Our target was a bacterial glutathione peroxidase, a member of a family of enzymes that reduce peroxides. The site on it was made almost entirely of loops, with a small contribution from a helix.

Here is the target's sequence: MSDSESPVVLTGTMNRLNGSPQDLGEFLGNVTLVVNTASKCGLTPQFEGLQAIYSQKKEEGFTVLGFPANDFMEQEPGSTDEIAEFCQINYGVEFPMFEKTTVVGEEANPLFASLADLSEQPEWNFAKYLIDRDGRLVAKFPAPMNPDDEELVTAIEEALSA

And here is the 80-residue minibinder we started from: QHYYKMSEKQQKEFKKRALEILDKDPKVTKKDRKQIEKRLDKLLGGGGKVSYADIVKLFKDHKHHKDAAEKLLILFYKMA

In silico complex, binder last:
């Protein structure tokens, strides 16, 4: 459960995979799952589960925001165009995907820098951060946790019902 | 940092399965295997409080062992 004094993390503008600027504040009102992703990782099949839960719950005000990152042993070396093609062709991803960005360390983008301060930085590809409808961090979930894990699904449902 | 506390039995099982993963990976040299095992012993010797980040740190300076690192993360998730 997020603290009402917690900062709003869905702020600022970041570019979608197609280069279009996206105001993160436009996702306020949704329960949002923020995920750092990779296309050349043993956990990449999680895209299927992420798309499934997005499709199942988007009409309830749920979304997934995918942030490709090359921080973990260079498992996302491709250009933004290559990443976009991969996600669409292999997994039919319909949730918002963003341009490749840094998600750990001093050069982490502002969103992931905030998440690291409030909880911890991603430990691997497919770390997951649940954000409530007010844009506040609820919880971080570990990278190997599948998107259909009962703990994660329950947390999402609780956030949707709040 | 978020920690998961493993019982002594869980620690022994995790170590056994983790070493099996390392031994089956053709990219993991005997030298690297010994270094990672020493790090694992130190991690588990801290009372069984282990985070996912700790698992990744076992592979510090071993960039070509990404498959092994992922398998240990998955193992830890299943046993935690």
């Amino acid at each position: 459960m997020s603290d009402s004094e917690s900062p709003v993390v869905l702020t600022g503008t970041m570019n979608r995979l197609n280069g279009s600027p996206q105001d993160l504040g436009e996702f306020l009102g949704n329960v949002t799952l923020v995920v750092n992703t990779a296309s050349k990782c043993g956990l990449t099949p999680q895209f299927e589960g992420l798309q499934a839960i997005y499709s199942q719950k988007k009409e309830e005000g749920f979304t997934v925001l995918g942030f490709p990152a090359n921080d973990f042993m260079e498992q996302e070396p491709g250009s933004t165009d290559e990443i976009a093609e991969f996600c669409q062709i292999n997994y039919g991803v319909e949730f918002p995907m963003f341009e490749k960005t840094t998600v750990v360390g001093e050069e982490a983008n502002p969103l992931f820098a905030s998440l690291a301060d409030l909880s911890e930085q991603p430990e691997w590809n497919f770390a997951k951060y649940l954000i409530d409808r007010d844009g506040r961090l609820v919880a971080k979930f570990p990278a190997p946790m599948n998107p259909d894990d009962e703990e994660l699904v329950t947390a999402i449902e609780e956030a949707l019902s709040a | 940092q978020h920690y998961y506390k493993m019982s002594e039995k869980q620690q022994k099982e995790f170590k056994k399965r983790a070493l099996e993963i390392l031994d089956k990976d053709p990219k993991v040299t005997k030298k690297d295997r010994k270094q990672i095992e020493k790090r694992l012993d130190k991690l588990l010797g801290g009372g069984g409080k282990v985070s996912y980040a700790d698992i990744v740190k076992l592979f510090k300076d071993h960039k070509h062992h990404k498959d092994a690192a992922e398998k240990l993360l998955i193992l830890f998730y299943k046993m935690a």

All structures and outcomes here were computed, and none was checked by experiment.

In the starting model, the binder met the site with its third and fourth helices. From helix 3, Y52 lay against the target's E123, P142 and P144, while V56 touched the target's W124. From helix 4, K66, A69, E70 and L73 gathered around that same tryptophan, with E70 hydrogen bonding to it and to the backbone of target G42. Farther along, I74 met target L43, and Y77 reached target P144, M145 and D149. Each candidate was made from, and compared with, the best design so far, which I'll call the reference.

The first candidate was A69V+Y77H, and predicted binding improved. At binder position 69, valine kept alanine's contact with target W124 while offering more nonpolar surface. At 77, histidine still rested on target P144 and M145, but lost the tyrosine's hydrogen bond to D149. A snugger fit against the tryptophan may have helped, though the two mutations were not tested separately. This candidate became the reference.

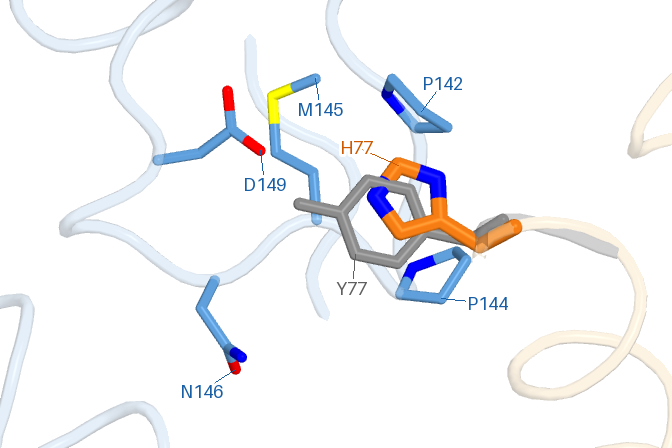
Y77H beside target P142, P144, M145, N146 and D149, with the old side chain in gray, the new one in orange and target residues in blue. Dashes in these pictures mark polar contacts in a single prediction; the discussion ignores those that don't recur across predictions.

Next came Y52P+V69M, which ranked far lower. The binder could no longer be placed on the target with confidence, so we can reason only from the old contacts. Proline removed the ring that had covered target E123, P142 and P144, and methionine put a longer chain where valine had met W124. Either could have been responsible, and neither was kept.

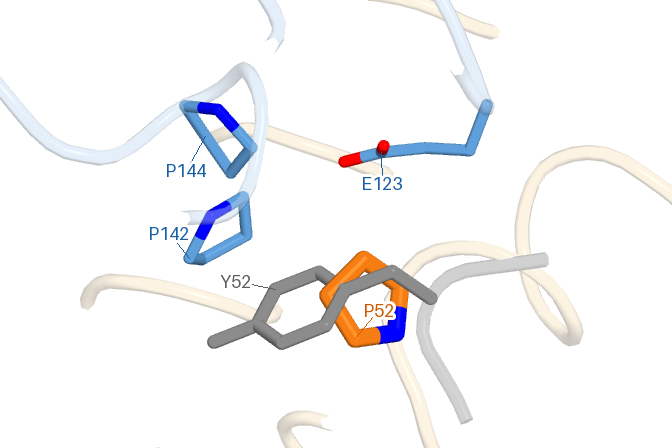
Y52P with target E123, P142 and P144.

With A53S, predicted binding was essentially unchanged. The alanine, on binder helix 3, had only grazed target E123, and the serine grazed E120 and E123. A small hydroxyl at this acidic rim apparently added little, and the reference stayed.

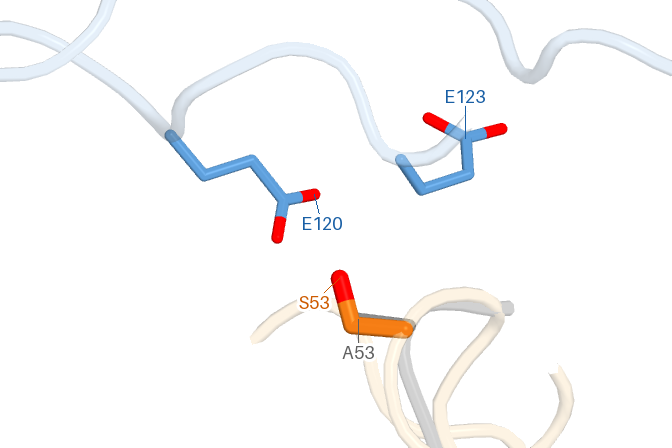
A53S near target E120 and E123.

The pair E70D+L73E sent computed binding sharply down, leaving no reliable bound arrangement. In the reference, binder E70 had hydrogen bonded to target G42 and W124, and L73 had lain against W124 and P144. Aspartate keeps the charge but is one carbon shorter, so it may have fallen short of those partners. Glutamate at 73, meanwhile, would bring a charge onto a largely nonpolar surface. Both mutations were dropped.

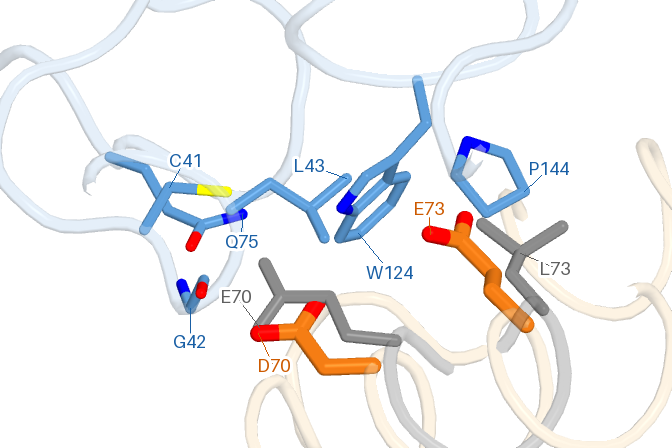
E70D+L73E laid onto the reference's pose, with target C41, G42, L43, Q75, W124 and P144.

Then Q1S+K66P outperformed the reference in silico. The binder's first residue stayed peripheral, brushing target S119 and E120 as glutamine and just E120 as serine. Proline at 66 touched target M73, Q75 and W124, as lysine had. Proline is often comfortable near the start of a helix, so it may have steadied this end of helix 4, but the contacts did not reveal which mutation mattered. Both were carried forward.

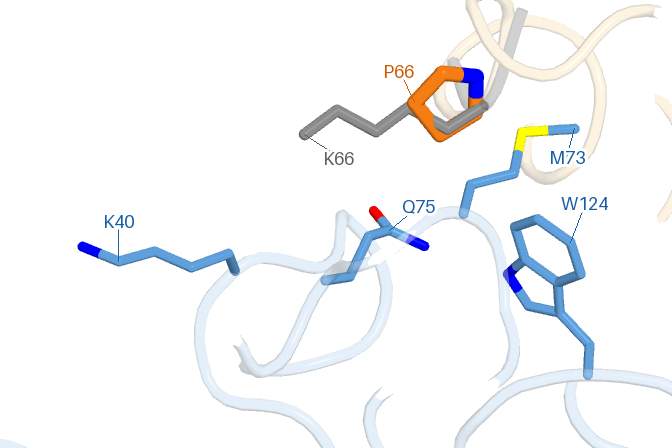
K66P among target K40, M73, Q75 and W124.

Next door, in the binder loop leading into that helix, H65L raised computed binding. Both histidine and leucine made only glancing contact with target M73, and binder P66 lost its contact with target Q75. Leucine might be a better neighbor for a nonpolar methionine, but the contacts offered no clear explanation. L65 joined the reference.

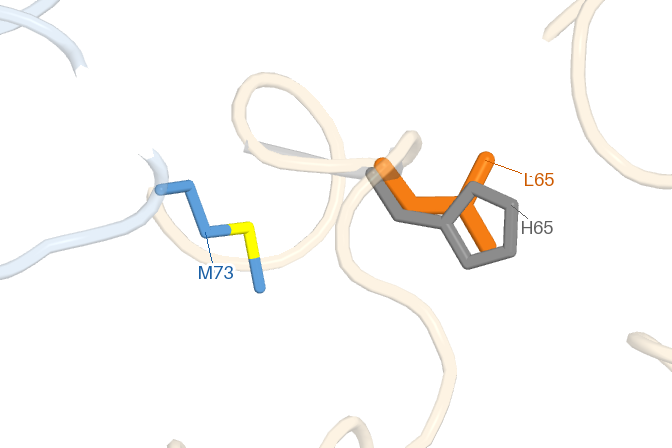
H65L beside target M73.

The candidate K24N ranked about level with the reference. This position on binder helix 1 had no lasting contact with the target as either lysine or asparagine, which fit the lack of effect. The lysine stayed.

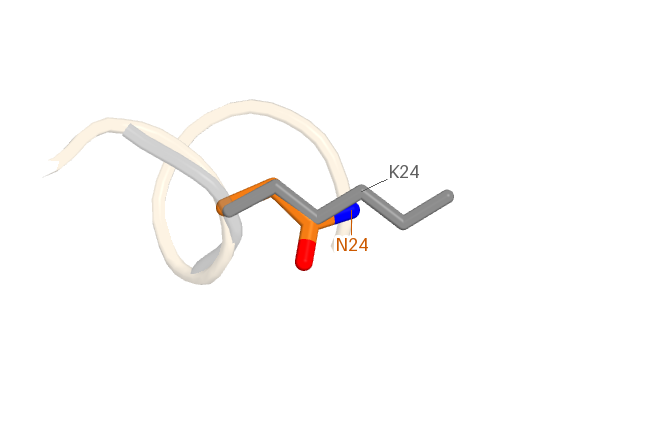
K24N, with no target residue close enough to draw.

Predicted binding was reduced by Y52N+L65M. At binder position 52, asparagine still reached target E123 but gave up P142 and P144. At 65, methionine skimmed target M73 much as leucine had. Aromatic rings stack well against prolines, so the missing tyrosine seemed the likelier cause, although the pairing left that unproven. The reference was retained.

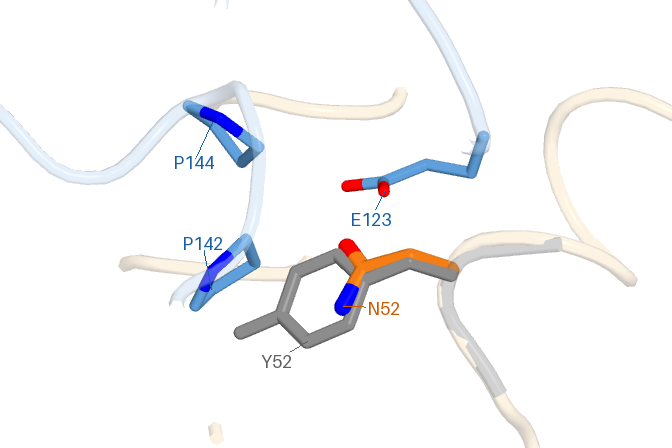
Y52N with target E123, P142 and P144.

What about V69I? It underperformed in silico. In the reference, binder V69 now touched both M73 and W124 on the target, and isoleucine touched the same residues. Both side chains are nonpolar and branch next to the backbone, and they differ by a single carbon. I would infer that space here was tight, with little room for anything beyond valine, which remained in place.

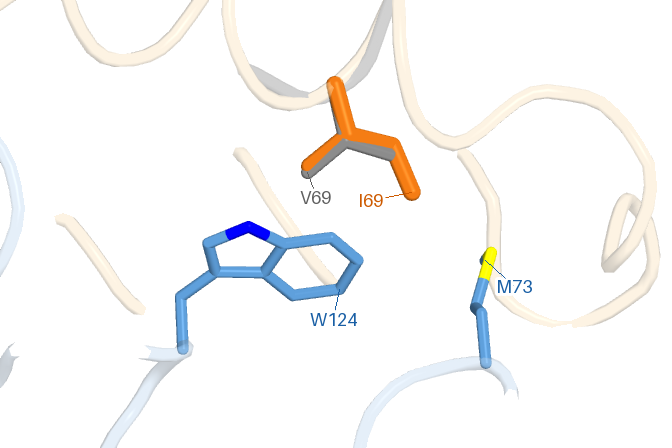
V69I against target M73 and W124.

Near the binder's amino terminus, Y3L left computed binding about where it was. Neither the tyrosine nor the leucine at this loop position engaged the target consistently, and the mutation was set aside.

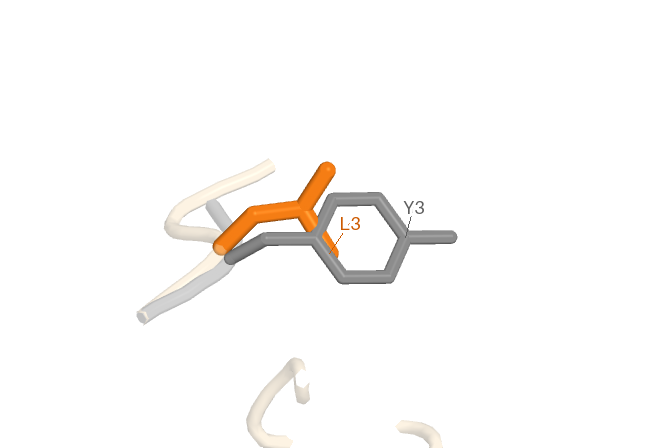
Y3L, with no target residue within drawing distance.

For D54Q+E70P, predicted binding was greatly reduced, and no trustworthy complex emerged. Binder D54, on helix 3, had made no persistent target contact. E70, by contrast, had nestled against target C41 and W124 and hydrogen bonded to Q75, W124 and the backbone of G42. A proline side chain cannot make those bonds, and at this position, deeper into the helix than 66, it could also distort the backbone. That made E70P the main suspect, and the reference stood.

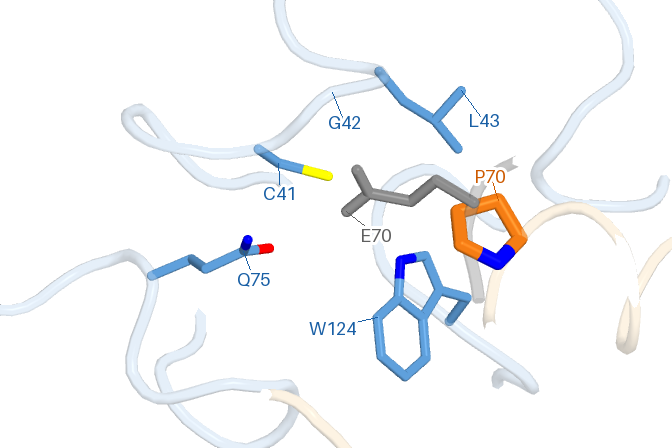
E70P with target C41, G42, L43, Q75 and W124.

The combination E70Y+L73Q ranked far below the reference. Its placement on the target was too uncertain to read new contacts from. Tyrosine is bulky and uncharged, and probably could not reproduce the hydrogen bonding of the binder's glutamate. Glutamine put a polar amide where leucine had covered target W124 and P144. Their effects could not be separated, and neither went forward.

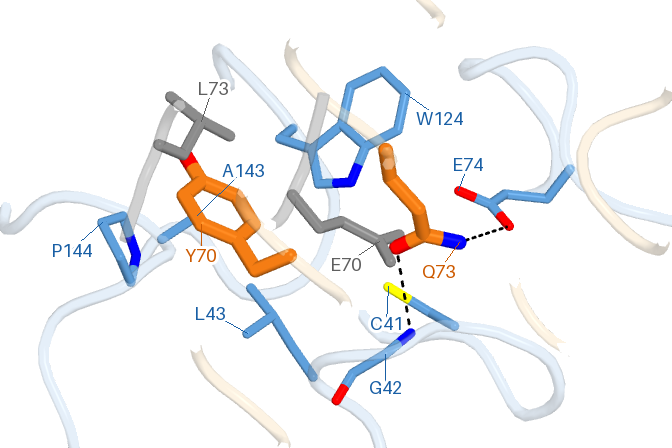
E70Y+L73Q with target C41, G42, L43, E74, W124, A143 and P144.

With Y3L+A80Q, computed binding went up. These positions lay in loops at opposite ends of the binder's sequence, and neither held a stable contact with the target before or after. Since Y3L alone had made no real difference, the gain presumably came from A80Q or from the combination, for reasons the contacts did not explain. Both mutations entered the reference.

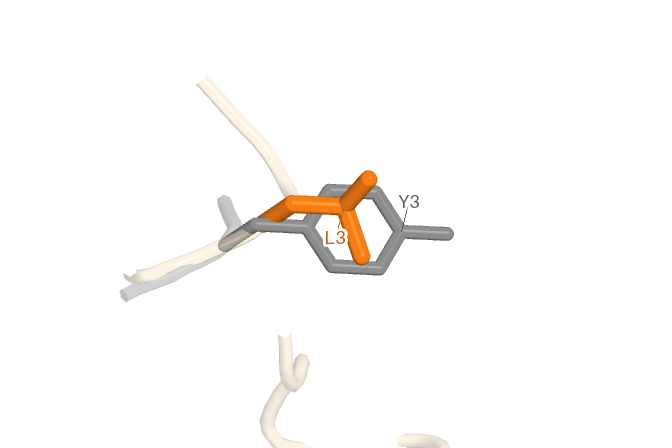
The Y3L mutation of Y3L+A80Q, with no target residue near enough to show.

The candidate L65K+V69F underperformed in silico by a wide margin. Lysine at binder position 65 lost the faint touch on target M73, and phenylalanine at 69 kept W124 but lost M73. Other contacts went too: binder V56 came away from target W124, and binder E70 from target C41. A large ring wedging the surfaces apart would fit what we saw with isoleucine, though the lysine may also have contributed. The pair was not adopted.

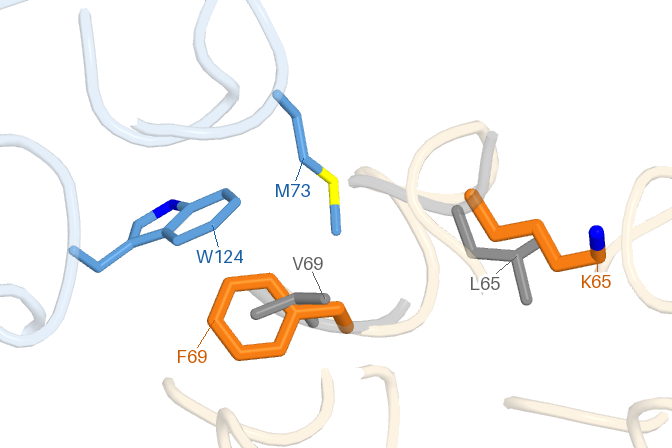
L65K+V69F beside target M73 and W124.

With E70L+H77M, computed binding went down steeply. Leucine at binder position 70 rested against target G42 and L43 but made none of the glutamate's hydrogen bonds, and it no longer touched C41 or W124. Binder I74 also lost its hold on target L43. Methionine at 77 preserved histidine's contacts with target P144 and M145, so losing the glutamate was the more plausible cause. The reference did not change.

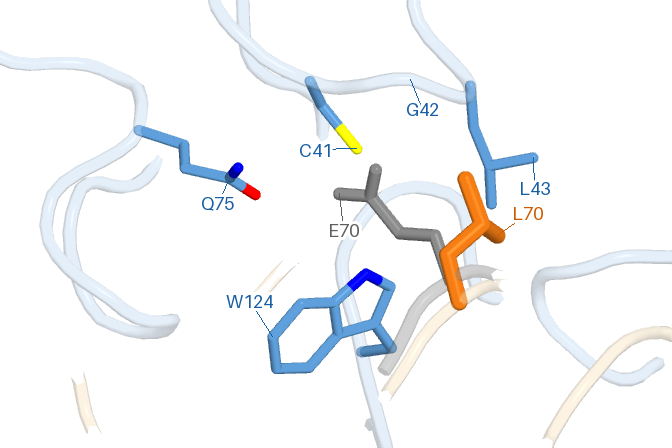
E70L with target C41, G42, L43, Q75 and W124.

So the best design overall carried Q1S+Y3L+H65L+K66P+A69V+Y77H+A80Q. It ranked far higher than the start, and its interface was predicted with confidence.

Here is its sequence: SHLYKMSEKQQKEFKKRALEILDKDPKVTKKDRKQIEKRLDKLLGGGGKVSYADIVKLFKDHKHLPDAVEKLLILFHKMQ

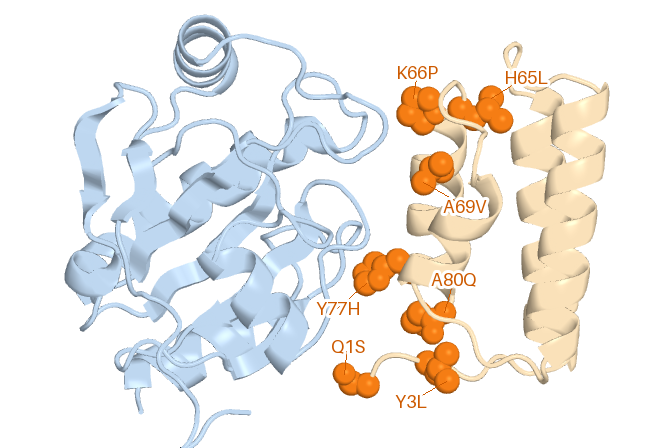
The whole final complex, with the target in pale blue, the binder in pale orange and the side chains that differ from the start as orange spheres.

What, then, did this target want from a binder? The predictions favored a close, nonpolar collar around target W124, supplied by binder V56, P66, V69 and L73. Size appeared to matter at 69, where valine outranked even isoleucine. They also favored glutamate at binder position 70, hydrogen bonding to target Q75, W124 and the G42 backbone. Every candidate that replaced it ranked far lower, although each carried a second mutation.

Around that center, the favored design placed an aromatic Y52 over target P142 and P144, a nonpolar I74 against target L43, and H77 against target P144 and M145, with no apparent need for a hydrogen bond to D149. Leucine was preferred to histidine at binder position 65, on the edge of the site. As for what to avoid, the predictions leaned against extra bulk at 69 and, on the evidence of paired mutations, against polar or charged side chains at 73, loss of the ring at 52, and any trade of the glutamate at 70.